Student: The target is a hydrolase, with this sequence: MAIRNALIAVDFDGTVVTHAYPEIGDDAGAVPVLKELTDNGCRLILFTMRHGKLLDDAIRWFRERGIPLYAVNENPSQQRWTSSPKVHADLYIDDSSLGCPIRFVDGVKRPVADWTRIREQLVKEGFLD

The starting minibinder is: QRIIDKTDEELFKYYKEIFRKYAKRRGIDLKIIDKVFKIAKEQGITPDNDYELMELLEKLLKQ

A model of the two together, with the target as the first chain:
Amino acid sequence: MAIRNALIAVDFDGTVVTHAYPEIGDDAGAVPVLKELTDNGCRLILFTMRHGKLLDDAIRWFRERGIPLYAVNENPSQQRWTSSPKVHADLYIDDSSLGCPIRFVDGVKRPVADWTRIREQLVKEGFLD
Amino acid sequence: QRIIDKTDEELFKYYKEIFRKYAKRRGIDLKIIDKVFKIAKEQGITPDNDYELMELLEKLLKQ
Repeated sequence: MAIRNALIAVDFDGTVVTHAYPEIGDDAGAVPVLKELTDNGCRLILFTMRHGKLLDDAIRWFRERGIPLYAVNENPSQQRWTSSPKVHADLYIDDSSLGCPIRFVDGVKRPVADWTRIREQLVKEGFLD
Repeated sequence: QRIIDKTDEELFKYYKEIFRKYAKRRGIDLKIIDKVFKIAKEQGITPDNDYELMELLEKLLKQ
């Protein structure tokens, strides 16, 4: 039985899309997995270095693909119970995180998160079936 | 996660092309992109530090 209502902070460039900043890269295979998570009741925090119009681009990218975002670079409910400046989430997915599975894509110098392997890990940890 | 086995010149060319594509889409003068990468070389900003390169571009656009 999958974990419901978990807050999952997810990076964008190099995690959800291939590295092309300031442009938006290609979907890294993240879209179907992220939709499974939100369909199961998980909530996504977009946790990105993007700002200004570049952040607007990323937010629009999610909207156009039907992936709901709970928040951007914040956890709105966090101040009710902590003064910590860390954005609180139950899980953080970032290609720069130690242990995040990665793969290489032709024509892109930096690797991107491997969402086939990430999905397997999410199943093992009970976030997905 | 890191770009491995690349020379600085190859990396500069790679990232410069990405920034030139962005500039074309946004209507930014390509000469400004040339200036960003010239300043980056002079200041020792590595070409894969794309967030810092973007901050430099934004600074120059405000001049």

Tutor: All the structures and binding outcomes we discuss are computed predictions, not measurements.

Student: What does I18N/D50P do to the binder?

Tutor: Ile18, in helix 1, only grazes the target loop from Ala20 to Glu23. Asp50, in helix 3, rests on target Tyr21 and forms a salt bridge with target Arg110. The modelled interface improves greatly, making this mutant the current lead. Asn18 settles against target Ala20, and Pro50 keeps the Tyr21 contact without the bridge. Binder Leu11 gains target Lys109 and Arg110, while binder Tyr14 moves its hydrogen bond from the backbone of Lys109 to that of target His19. A compact amide and a rigid proline may seat the helices better, though their effects can't be separated.

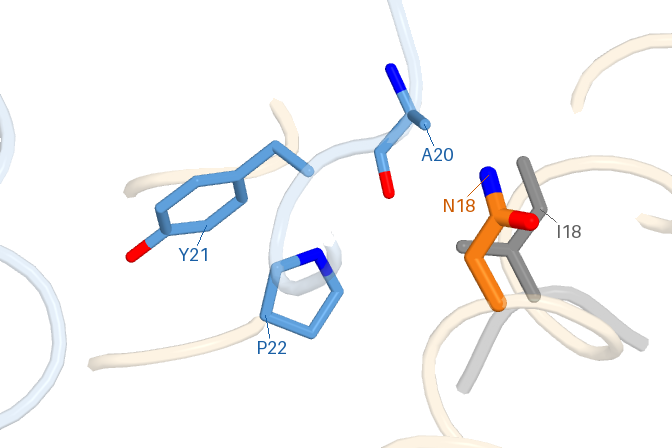
I18N beside target Ala20, Tyr21 and Pro22, with the old side chain gray, the new one orange and target residues blue. Throughout, dashed lines are the polar contacts of just the one model drawn; the description keeps to bonds found in a majority of the models.

Student: How about F19K/E58L on that lead?

Tutor: Binder Phe19 lies against target Pro22, and binder Glu58 hydrogen-bonds to target His51. Replacing them is expected to hurt badly. No reliable bound arrangement emerges, perhaps because lysine brings charge to a nonpolar contact and leucine's side chain cannot hydrogen-bond.

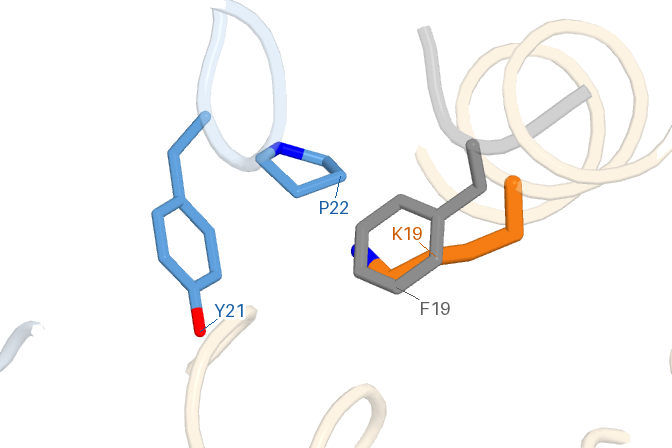
F19K with target Tyr21 and Pro22.

Student: And P50L/Y51F, in helix 3?

Tutor: Both original residues touch target Tyr21, and Tyr51 also meets target Met49. The modelled interface deteriorates sharply. The replacements keep those partners, but binder Leu11, Tyr14 and Tyr15 lose contacts with target Val108 or Arg110. Proline's rigidity or tyrosine's hydroxyl may help position the whole binder.

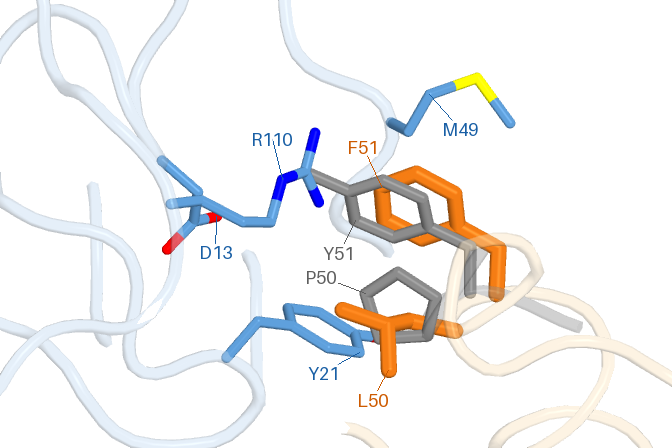
P50L/Y51F among target Asp13, Tyr21, Met49 and Arg110.

Student: What happens with N18I/P50E?

Tutor: In the current lead, these positions contact target Ala20 and Tyr21, respectively. The pair is expected to hurt a great deal. Ile18 touches target Ala20 and Glu23, and Glu50 restores a salt bridge to target Arg110, yet helix 1 loses packing against target Val108 and Arg110. That packing seems worth more than the bridge.

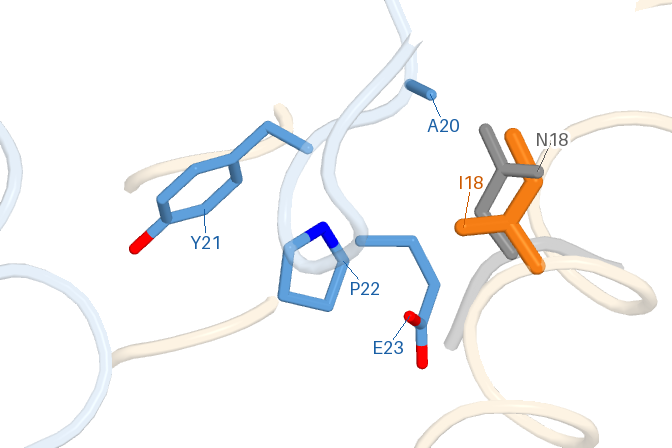
N18I along the target loop from Ala20 to Glu23.

Student: What about two leucines in helix 1, F19L/Y22L?

Tutor: Both binder rings sit against target Pro22, with Tyr22 also reaching target Leu54. Here the modelled interface deteriorates severely. The leucines still touch Pro22, but Leu22 misses Leu54, and the hydrogen bond to target His51 passes from binder Glu58 to Glu55. Aromatic faces stack well on proline, and leucine probably covers it less fully.

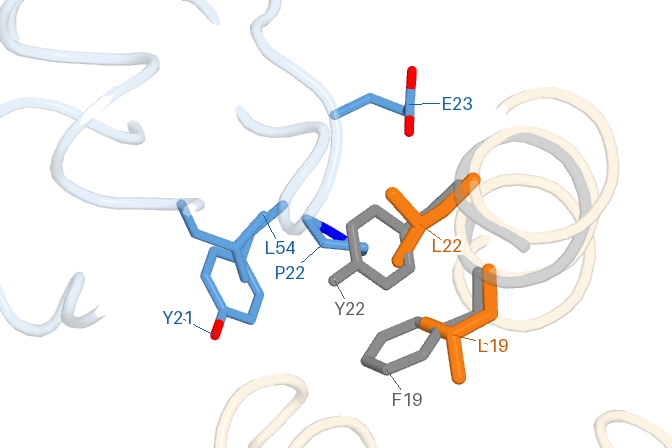
F19L/Y22L with target Tyr21, Pro22, Glu23 and Leu54.

Student: How does R25M/E55Y fare?

Tutor: Binder Arg25 forms a salt bridge with target Glu23, while binder Glu55 just brushes target His51. The modelled interface is about as good as before, so the current lead stays. Neither new residue holds a target contact, though binder Phe19 gains target Tyr21. The bridge looks dispensable, unless something offsets its loss.

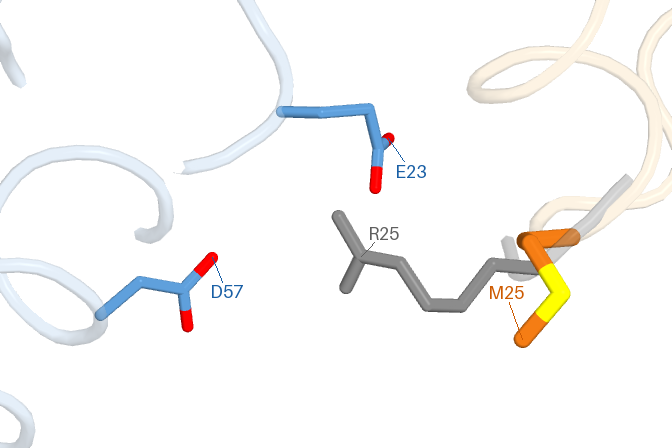
R25M with target Glu23 and Asp57.

Student: And F19M/E55D?

Tutor: This changes the ring on target Pro22 and the glutamate near target His51. It is expected to hurt substantially. Met19 keeps Pro22 and Asp55 hydrogen-bonds to His51, but despite new contacts near the binder's N-terminus, its Leu11 and Tyr15 lose their packing at target Lys109 or Arg110. A flexible methionine may brace helix 1 less well than a ring.

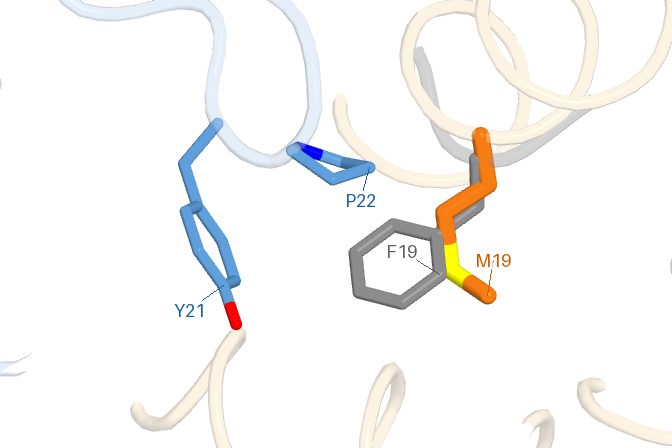
F19M next to target Tyr21 and Pro22.

Student: What comes of R25Y/D48Q?

Tutor: Arg25 pairs with target Glu23, and Asp48, in a binder loop, hydrogen-bonds through its backbone to target Arg110. The modelled interface deteriorates. Gln48 retains that bond, but Tyr25 finds no stable partner, and the contacts of binder Lys21 with target Glu23 and binder Leu11 with target Lys109 disappear. Since methionine appears tolerated at 25, the lost bridge alone is an unlikely explanation.

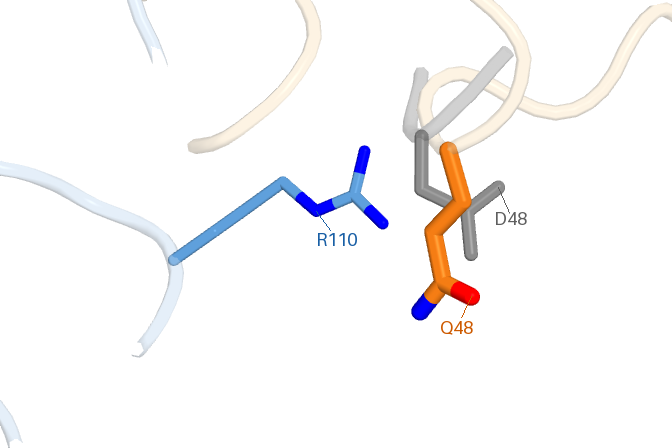
D48Q beside target Arg110.

Student: What is predicted for F19Y/Y51R?

Tutor: Binder Phe19 covers target Pro22, and binder Tyr51 covers target Tyr21 and Met49. These substitutions are expected to hurt severely. The binder has no dependable placement, so contacts can't explain it, but an added hydroxyl or charge may suit these largely nonpolar surfaces poorly.

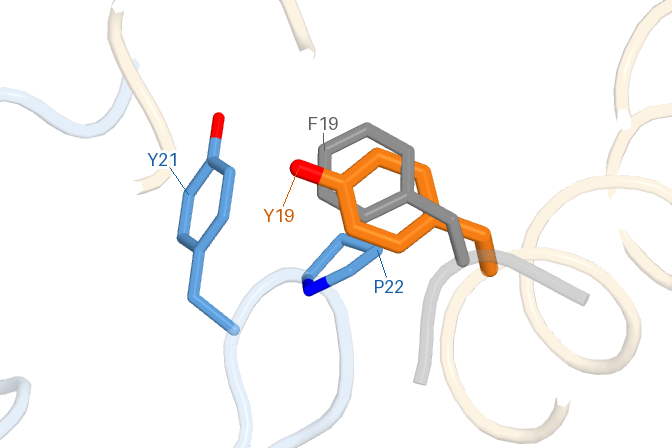
F19Y with target Tyr21 and Pro22.

Student: And for Y14L/F19L?

Tutor: Binder Tyr14 bonds to the backbone of target His19 and leans on target Val108 and Lys109, while Phe19 meets target Pro22. The modelled interface deteriorates greatly. Leu19 keeps its partner, but Leu14 merely skims Lys109. Tyrosine's ring and hydroxyl link two target loops in a way leucine apparently cannot, although F19L may share the blame.

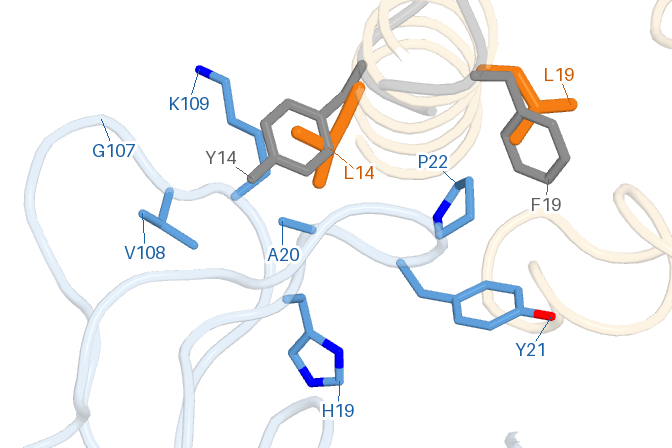
Y14L/F19L with target His19 to Pro22 and Gly107 to Lys109.

Student: What does N18Y/F19M do?

Tutor: These binder neighbours rest on target Ala20 and Pro22, respectively. Changing both is expected to hurt badly, and no trustworthy complex results. Tyrosine might crowd the loop, but F19M already features in another poor mutant.

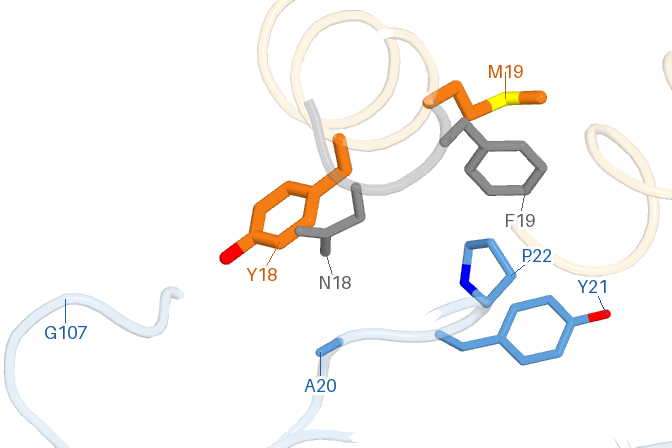
N18Y/F19M near target Ala20, Tyr21, Pro22 and Gly107.

Student: Suppose the pairing is L11R/N18Y instead?

Tutor: Binder Leu11 lies along target Lys109 and Arg110, with Asn18 on target Ala20. Again the modelled interface deteriorates steeply, leaving the binder's position uncertain. Arginine beside two positive residues could be repelled, and tyrosine's bulk remains suspect.

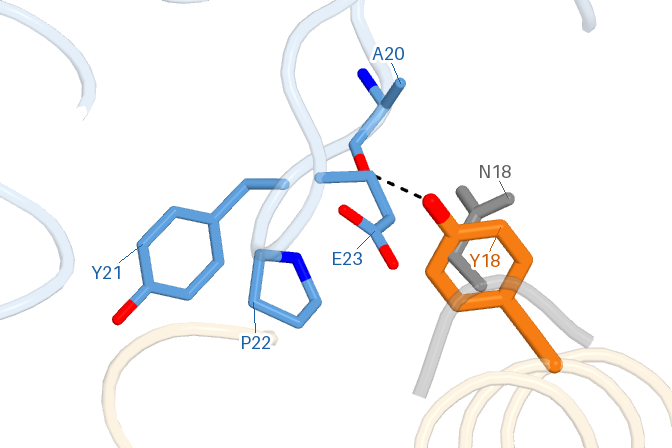
N18Y beside target Ala20, Tyr21, Pro22 and Glu23.

Student: How about R25K/R26E, further along helix 1?

Tutor: Arg25 bridges to target Glu23. Arg26 bridges to target Asp57 but also presses against the like charge of target Lys53. The modelled interface improves, and this mutant becomes the current lead. Lys25 keeps the Glu23 bridge and adds packing there, while Glu26 forms a salt bridge with Lys53. Turning repulsion into attraction is a plausible reason, though Lys25 may contribute.

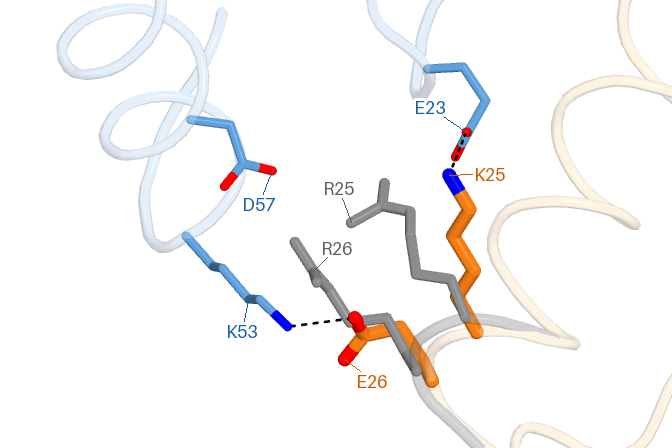
R25K/R26E with target Glu23, Lys53 and Asp57.

Student: What does E55D/K59E do to this lead?

Tutor: Both are in helix 3, where Glu55 hardly reaches target His51 and Lys59 has no lasting target partner. The change is expected to hurt. The new residues are just as uninvolved, while binder Met54 loses target Leu54 and binder Ile4 gains target Phe104. The contacts give no clear cause, though aspartate generally suits helices less well than glutamate.

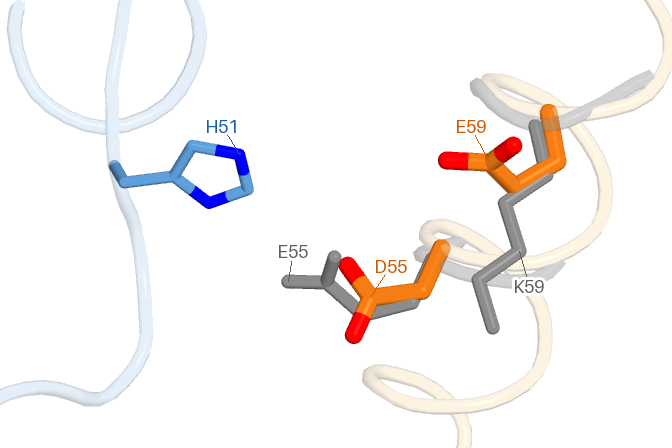
E55D/K59E with target His51.

Student: And I3F/K21R?

Tutor: Binder Ile3 makes no persistent target contact, and binder Lys21 touches target Glu23. The modelled interface holds roughly level, so neither substitution is kept. Phe3 stays unengaged, and Arg21 gains a salt bridge to Glu23. However, binder Lys25 loses its packing there and binder Asp48 its bond to target Arg110, so gains and losses may cancel.

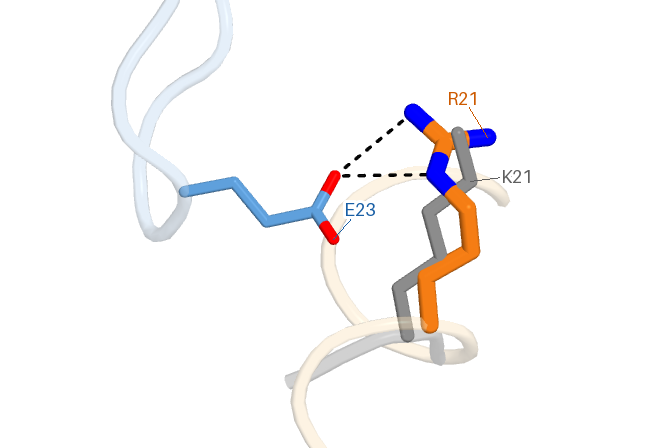
K21R beside target Glu23.

Student: What about K6M/N18Q?

Tutor: In the current lead, Lys6 has no regular target partner, while Asn18 sits against target Ala20 and hydrogen-bonds to its backbone. This mutant is expected to hurt greatly. Met6 picks up target Lys109, but Gln18 only grazes the loop, and binder Tyr14 loses target His19 and Val108. Glutamine's extra carbon probably misplaces the amide, although Met6 could also shift the helix.

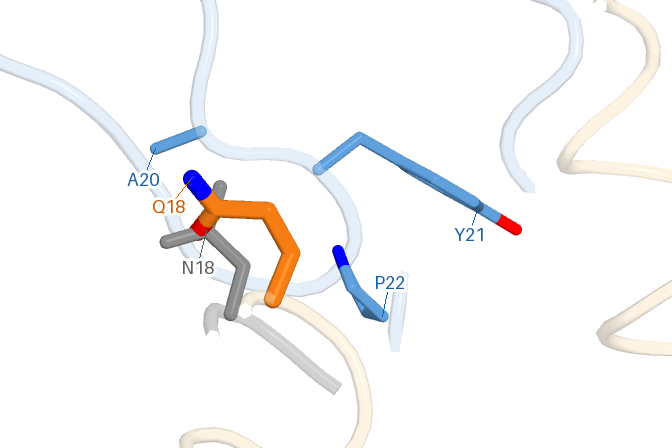
N18Q with target Ala20, Tyr21 and Pro22.

Student: Which design comes out best overall?

Tutor: The one carrying I18N/R25K/R26E/D50P. Its interface is confidently predicted and far better than the starting one. Its sequence is: QRIIDKTDEELFKYYKENFRKYAKKEGIDLKIIDKVFKIAKEQGITPDNPYELMELLEKLLKQ

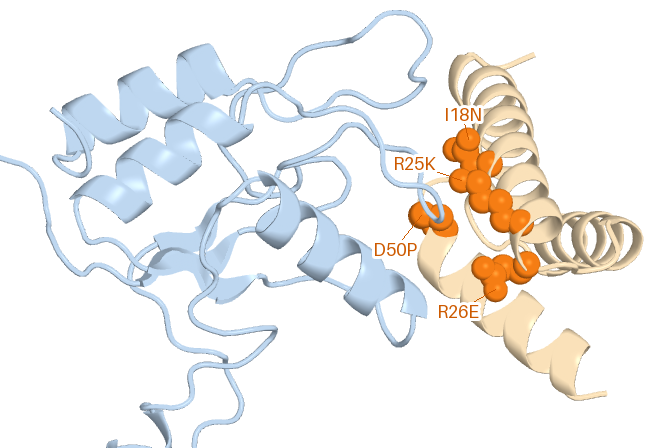
The whole final complex, with the target pale blue, the binder pale orange and the I18N/R25K/R26E/D50P side chains as orange spheres.

Student: So what does this target want from a binder?

Tutor: Substitutions come in pairs throughout, so individual preferences are inferences. The predictions favor nonpolar cover over target Tyr21, Pro22, Met49 and Leu54, supplied by the binder's aromatic Phe19, Tyr22 and Tyr51, together with Pro50 and Met54. They favor hydrogen bonds of the right reach, from binder Tyr14 and Asn18 to the target backbone at His19 and Ala20. Binder Leu11, Tyr14 and Tyr15 hold the target loop from Val108 to Arg110.

Around that core, they favor complementary partners: a positive residue at binder position 25 for target Glu23, though this seems less essential, a negative one at 26 for target Lys53, and a hydrogen-bonding one at 58 for target His51. They disfavor trading the aromatic rings for aliphatic or charged side chains, putting anything bulkier than asparagine at 18, placing positive charge at 11, and gaining a salt bridge at the expense of packing.